Researcher: What makes this site a hard one chemically? The target is a cupin, a β-barrel protein, from Bacillota, and the binder is a nanobody.

Modeller: It is mixed. Exposed aromatic rings want greasy or flat partners, but acidic and basic side chains sit right beside them. A binder has to cover the rings without burying a charge unpaired or setting it against its own kind.

Researcher: Here are the sequences, each numbered straight along the chain, so the nanobody numbers are not a standard antibody scheme.

Target: MVPLDREGGVFCQTYISDEVLPEAVIPGRKGDHTLCSAILYLISGACFSRMHRLPTEEIFHFYLGDPVEMLQLYPDGTGKVVRMGQDILHGEELQLTVPRGTWQGTRLVPGGQWALLGTSMAPGMEFHDYEDGDQELLIKQYPQFRDLLEHLAGGPIYES

Starting binder: QVKLEESGGGLVQAGGSLRLSCAASGSTSSIAAMGWFRQAPGKEREFVADIDYPKDRAYYADSVKGRFTIYRDNYKNTVYLQMNSLKPEDTAVYYCNAFDGSRMRKYWGQGTQVTVSS

Predicted structure:
Amino acid sequence: MVPLDREGGVFCQTYISDEVLPEAVIPGRKGDHTLCSAILYLISGACFSRMHRLPTEEIFHFYLGDPVEMLQLYPDGTGKVVRMGQDILHGEELQLTVPRGTWQGTRLVPGGQWALLGTSMAPGMEFHDYEDGDQELLIKQYPQFRDLLEHLAGGPIYES
Amino acid sequence: QVKLEESGGGLVQAGGSLRLSCAASGSTSSIAAMGWFRQAPGKEREFVADIDYPKDRAYYADSVKGRFTIYRDNYKNTVYLQMNSLKPEDTAVYYCNAFDGSRMRKYWGQGTQVTVSS
């Protein structure tokens, strides 16, 4: 596990395949990629997963803790908020997929203290795939989600 | 915050070589990868190469494989891009980036111009 600090969550890559897919067979992705990868991701305190986009779909798993909410913004200008947690009888999801090319951001439902999630990607996530969301541009494209975007696409997760 | 400073750009003839450098400073302890993107006029910024920490696994776009090599300095948060066999289509502004694993975001340098003349 990457060391925790008081300002937020951390991720740990728990699996990275040693098999490699060449760029030529994975259209829409640049550079060779591992066959698949998985992480554990802890969200605690005021920490959150900032709005970002990946060219590969990502499967999320809720493992433990307080529920989280994820904002997904689609290329057609629509979006939705999905709640993940263990209360499956009241609309919380244990597992969901973020489609490729979807802007995504995740935070604790207000009042929560921590959540432990996992994610899997195939092909594996490479750091150069990661595209940060710009707050002003996202609010312009998705004005119906302005309040959430002011939280999820704001400045750095940690105040220095 | 992470601050990135590029150097080493310039004008070079086709077939020549350049070495770009990018030094990271500030809150660098959680950097998980450093690398290079480039942007030619009228085109979108595109991936060139990066190196993942701590095993220093390097990744390259197909357009530069065999010609460019990325590596880092073990004692500094500095990454280098050795660019050999340069072609006019390599002309672009080259941007250093770093991925901060604890903040889950990228930081970008200001860019350095590389111009390859025929």

Where do the answers come from?

Modeller: Every structure and every effect on binding here is computed, read from a structure prediction model's scoring of the interface; nothing is measured. In the starting model, binder A32, A33 and F99 lie against target F127, binder D50 hydrogen-bonds to target H128, and binder K65 pairs with target D32.

Researcher: Trial one is A33P/G101D, in CDR1 and CDR3. Could the pair give the binder a tighter hold on the target?

Modeller: No, a looser predicted hold, so the start remains the baseline. A33 packs against target F127, while G101 only grazes target F11. With both replacements the model no longer places either residue confidently. Proline's rigidity may disturb CDR1, but the pair was never split, so neither can be blamed.

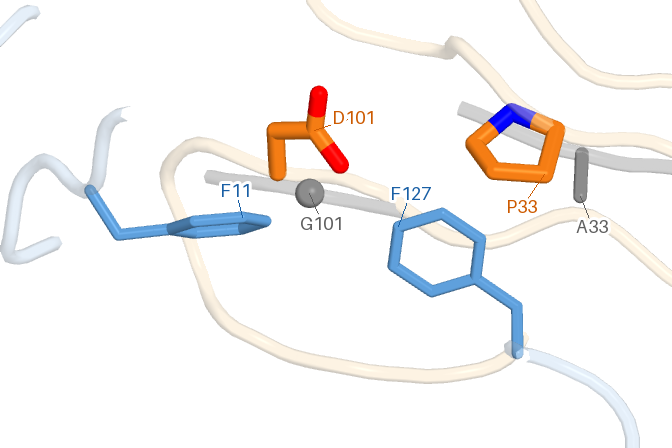
Close-up of A33P and G101D near target F11 and F127, with the old side chains in gray, the new ones in orange and the target's residues in blue. In every panel, a dashed line is a polar contact in that particular model; the discussion ignores those that don't recur across predictions.

Researcher: Trial two is D50E, in CDR2. Does this variant represent an improvement in binding to the target?

Modeller: Yes, a predicted improvement, and E50 joins the baseline. The D50 side chain hydrogen-bonds to both the backbone and the side chain of target H128. E50 keeps those bonds, adds one to the backbone of F127, and packs on F127 as well. It costs something: E50 comes near target E126, a like charge, and binder Y59 stops packing on H128. The likely gain is reach, since glutamate carries the same acid on a longer chain.

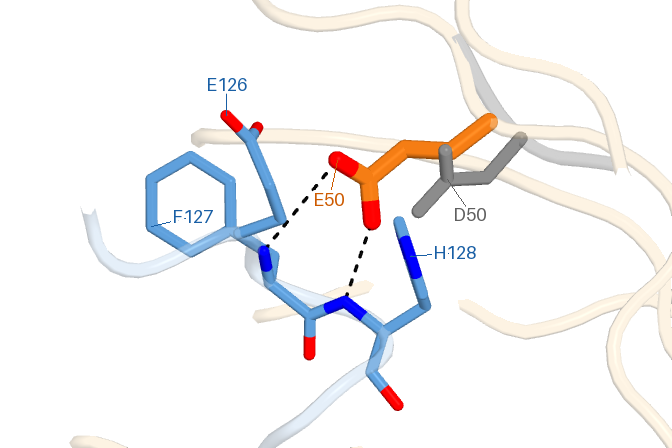
Close-up of D50E beside target E126, F127 and H128.

Researcher: Trial three is E50G, at the same position. What is the net effect on binding when the baseline is altered this way?

Modeller: A large net loss in predicted binding, so E50 stays. Glycine has no side chain, so the hydrogen bonds to H128 and to the F127 backbone have nothing to form with, and the packing goes too. The model finds no pose it trusts for G50. This suggests the acid at 50 matters a great deal to the modelled interface.

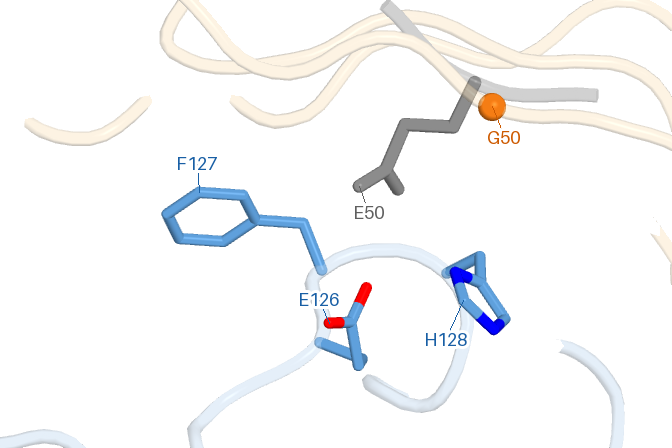
Close-up of E50G beside target E126, F127 and H128.

Researcher: Trial four is K55R, also in CDR2. A basic question: what does it do to affinity for the target?

Modeller: Raises it, by prediction, and R55 is carried forward. K55 makes no lasting contact in the baseline. R55 packs on target I16 and forms a salt bridge with target E126. An opposite charge reaching that acid is a reasonable explanation.

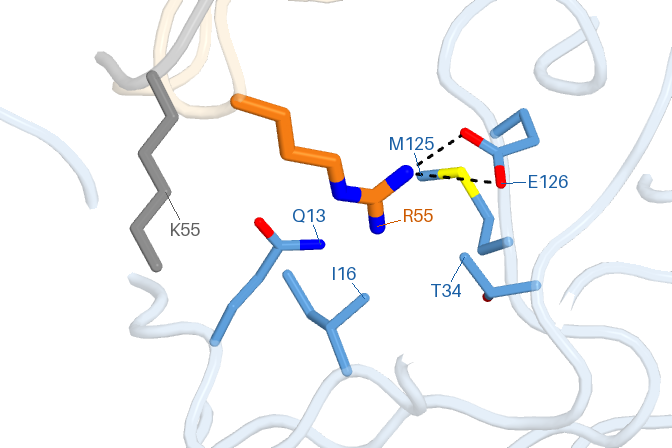
Close-up of K55R near target Q13, I16, T34, M125 and E126.

Researcher: Trial five is D52Y/R103Y, one replacement in CDR2 and one in CDR3. Gain, loss, or no real change in binding?

Modeller: Loss, and a large one in the predictions; neither is kept. D52 packs on target F127 with its charge close to E126. Y52 still packs there and adds hydrogen bonds to E126 and the F127 backbone. Y103 packs on target C47 and F48, where R103 had only brushed Y158. Yet R55 loses both I16 and E126, and M104 loses its backbone bond to Y130. New contacts evidently don't make up for those, though the pair can't be separated.

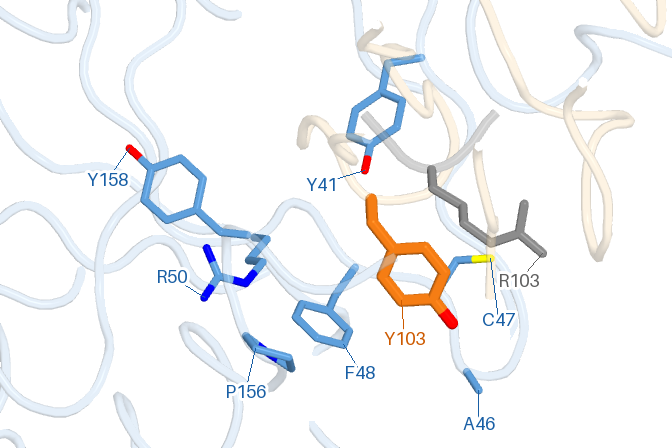
Close-up of R103Y near target Y41, A46, C47, F48, R50, P156 and Y158.

Researcher: Trial six is S102D, in CDR3. Could it give a tighter hold?

Modeller: Yes, a tighter predicted hold, and D102 enters the baseline. S102 merely skims the target loop from E7 to V10. With D102, the binder's backbone there hydrogen-bonds to the backbone of target G9, and neighbouring M104 now packs on target Y41. The new bond doesn't involve the acid itself, so the contacts leave open why aspartate helps.

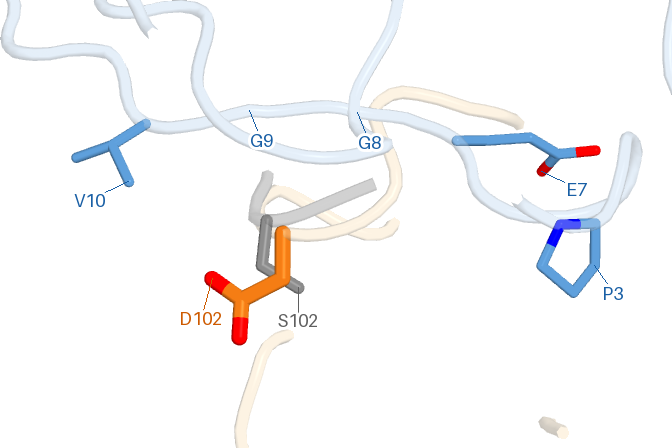
Close-up of S102D near target P3, E7, G8, G9 and V10.

Researcher: Trial seven is D52G. Is this variant an improvement in binding?

Modeller: No, a predicted regression, so D52 stays. G52 has no lasting contact with the target, which removes the packing on F127. R55 also lets go of I16 and E126. One reading is that the negative charge at 52 helps hold the basic side chain at 55 in place.

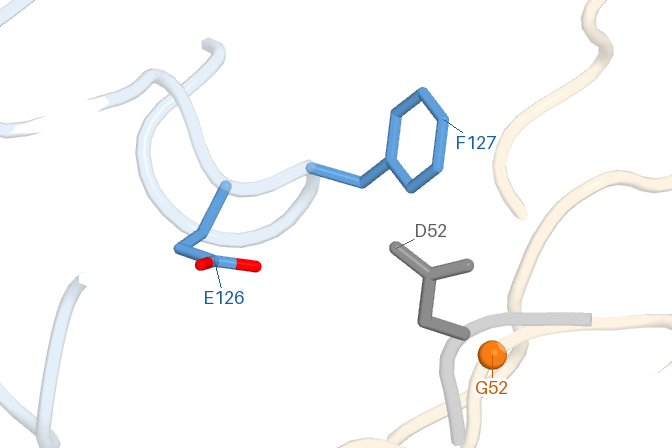
Close-up of D52G beside target E126 and F127.

Researcher: Trial eight is D52S, which keeps a small polar side chain there. What is the net effect?

Modeller: A net loss in predicted binding, and D52 is retained again. S52 does keep the packing on F127, but R55 still loses both its partners. Tyrosine, glycine and serine at 52 all coincide with that same loss, which fits a role for the acid beyond its own contact.

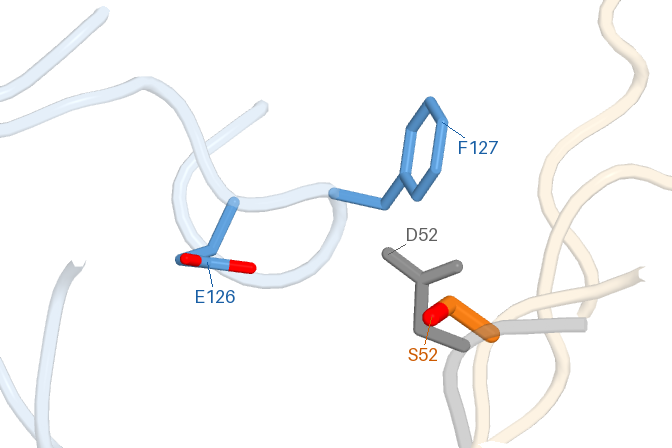
Close-up of D52S beside target E126 and F127.

Researcher: Trial nine is F99W, in CDR3. What does a larger ring do to affinity?

Modeller: Reduces it, according to the model, so F99 remains. F99 packs on target F127 and Y130. W99 keeps both and adds F11, so the contact list doesn't explain the loss. Tryptophan's extra bulk may fit poorly, but that is only a guess.

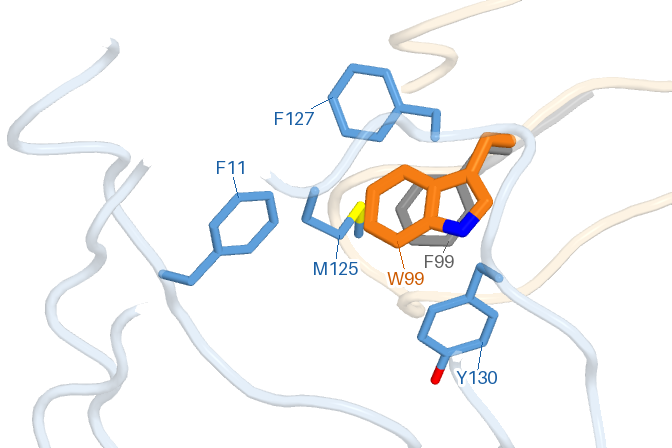
Close-up of F99W near target F11, M125, F127 and Y130.

Researcher: Trial ten is R55H/D102K, in CDR2 and CDR3. Gain, loss, or no real change?

Modeller: Loss, and a large one by prediction; the baseline keeps R55 and D102. H55 touches nothing steadily, so the packing on I16 and the salt bridge with E126 are gone. K102 only grazes E7 and G9, without the backbone bond to G9, and M104 comes off Y41. Histidine is shorter and less reliably charged than arginine, which may be part of it, but the two replacements' shares are unknown.

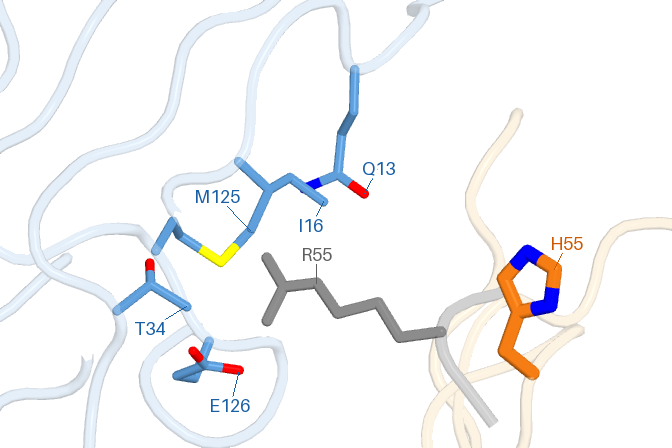
Close-up of R55H near target Q13, I16, T34, M125 and E126.

Researcher: Trial eleven is P54L/R55K, neighbours in CDR2. Could this pair tighten the hold?

Modeller: Yes, a tighter predicted hold, and both are carried forward. P54 has no steady contact, whereas L54 packs on target F127. K55 does what R55 did, packing on I16 and pairing with E126. Binder K106 also gains a side-chain hydrogen bond to the F127 backbone. A greasy side chain meeting an aromatic ring is the plainest new feature, but the trial doesn't isolate L54.

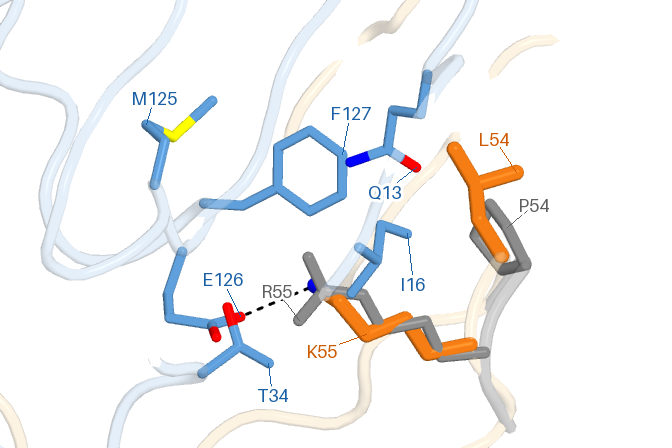
Close-up of P54L and R55K near target Q13, I16, T34, M125, E126 and F127.

Researcher: So lysine is back at 55, now beside L54. Trial twelve is Y59P, at the end of CDR2. Does it improve binding?

Modeller: No; predicted binding is neither better nor worse, and Y59 stays. Y59 packs on target D32, E126 and H128 and hydrogen-bonds to E126. P59 keeps only H128. Meanwhile K55 trades its salt bridge for a hydrogen bond to the M125 backbone, and binder R57 picks up T34 and the D32 backbone. Those gains may offset the losses.

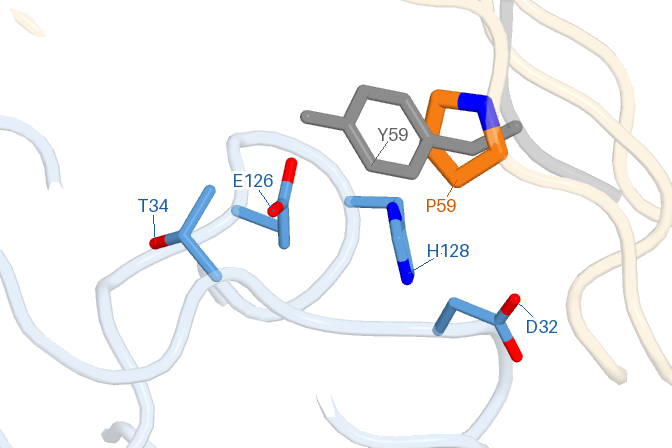
Close-up of Y59P near target D32, T34, E126 and H128.

Researcher: Trial thirteen is R103A, in CDR3. What is the net effect?

Modeller: No net effect in the predictions, so R103 is kept. R103 packs on target R6, a like charge. A103 barely meets the target, and M104 loses Y41. Giving up contact while also relieving that repulsion could roughly cancel out.

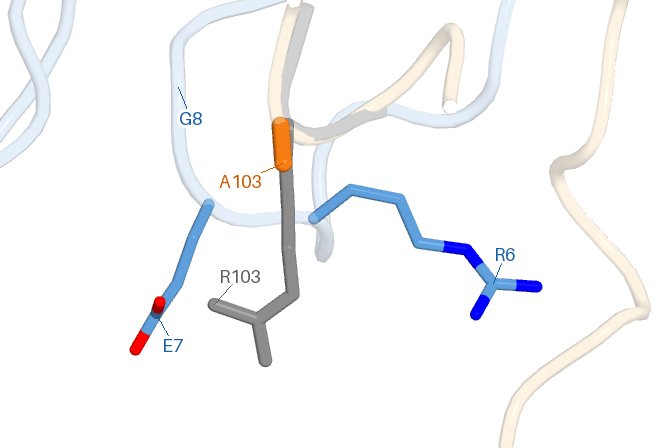
Close-up of R103A near target R6, E7 and G8.

Researcher: Trial fourteen is Y59R/F99K, which puts two positive charges in place of two rings. What does that do to affinity?

Modeller: Lowers it sharply, by prediction; Y59 and F99 both stay. The model has no confident placement for R59 or K99. K99 would set a charge where F99 had packed on F127 and Y130, a poor exchange among aromatics. That is the likelier culprit, given that losing the ring at 59 was tolerated with proline, but the pair leaves it unproven.

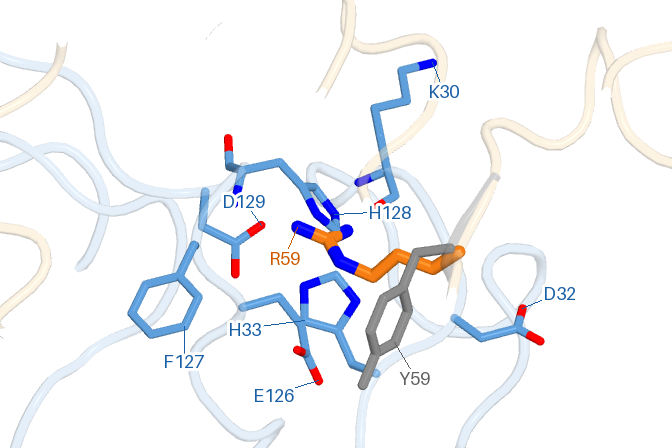
Close-up of Y59R, laid onto the earlier design's pose, near target K30, D32, H33, E126, F127, H128 and D129.

Researcher: Trial fifteen is Y59N/Y107R, in CDR2 and CDR3. Gain, loss, or no real change?

Modeller: Gain, by prediction, and both join the baseline. N59 gives up E126 and H128, but packs on target G31 and D32, and its side chain hydrogen-bonds to the D32 backbone. A small polar side chain suits that exposed backbone. R107 has no steady contact, and Y107 had hardly any. Elsewhere, R103 now packs on E7, R105 on R50 and K106 on H128, though K106 loses its bond to the F127 backbone. N59 looks the more likely contributor, without proof.

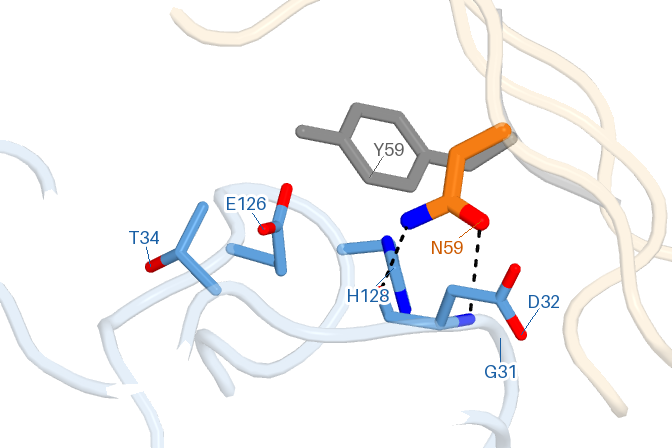
Close-up of Y59N near target G31, D32, T34, E126 and H128.

Researcher: Trial sixteen is R103M. Could it tighten the hold?

Modeller: No, the predicted hold stays similar, and R103 remains. R103 packs on target E7; M103 packs on both R6 and E7. Extra packing from an uncharged chain may simply replace what the positive charge offered near E7.

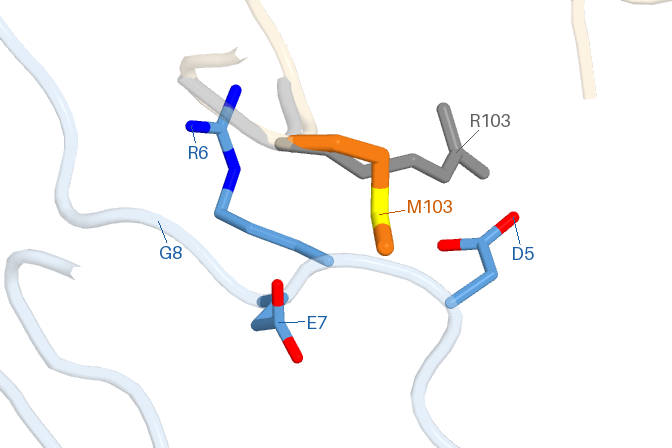
Close-up of R103M near target D5, R6, E7 and G8.

Researcher: Trial seventeen is K55S/G101P, in CDR2 and CDR3. Is it an improvement?

Modeller: No, a severe predicted regression, so K55 and G101 stay. K55 packs on I16, and S55 is too short to keep any steady contact. P101 packs on F11 and M104 gains Y130, yet neither rescues the design. The loss of K55's reach is a plausible cause, but a stiffer CDR3 could be another.

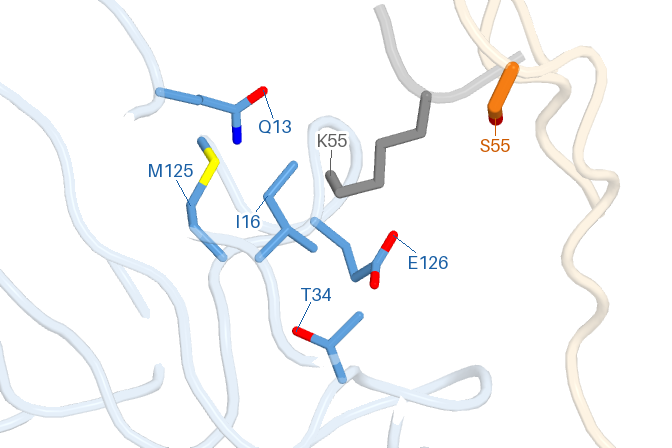
Close-up of K55S near target Q13, I16, T34, M125 and E126.

Researcher: Which design is the best overall, then?

Modeller: The baseline left by trial fifteen. It differs from the start by D50E, P54L, Y59N, S102D and Y107R, with position 55 back to its original lysine. It is predicted to bind far better than the start, with a confidently modelled interface.

Final binder: QVKLEESGGGLVQAGGSLRLSCAASGSTSSIAAMGWFRQAPGKEREFVAEIDYLKDRANYADSVKGRFTIYRDNYKNTVYLQMNSLKPEDTAVYYCNAFDGDRMRKRWGQGTQVTVSS

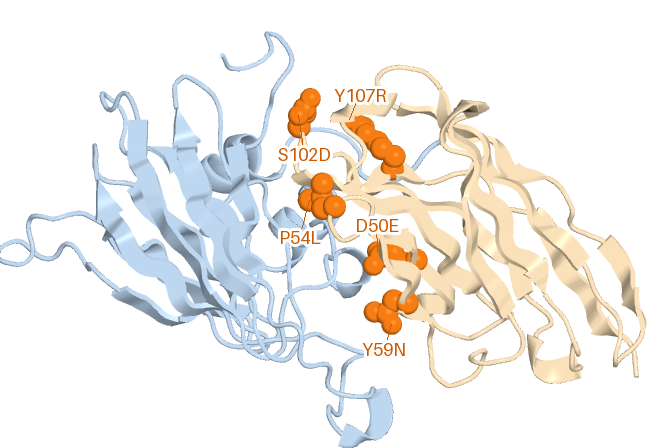
The whole final complex, with the target in pale blue, the binder in pale orange and the side chains that differ from the start as orange spheres.

Researcher: What does this target want from a binder?

Modeller: The predictions favor an acid at 50 long enough to reach H128 and F127: glutamate beats aspartate, and glycine fails badly. They favor keeping aspartate at 52, although its tests all came while arginine was at 55. Position 55 wants a long basic chain that reaches I16 and, in some models, E126; histidine and serine both came with heavy losses, each alongside another replacement.

For the aromatic patch, keep phenylalanine at 99. Tryptophan is worse, and lysine featured in a failed pair. Leucine at 54 probably helps by covering F127. Asparagine at 59 suits the D32 backbone, while proline matches tyrosine there. Aspartate at 102 is favored over serine, for reasons the contacts don't settle. Position 103 is forgiving: alanine and methionine both match arginine.

Avoid trimming the side chains at 50 and 55, and avoid judging a replacement by the number of new contacts, since D52Y/R103Y and F99W both added some and still lost. Whether the final design really binds remains unknown.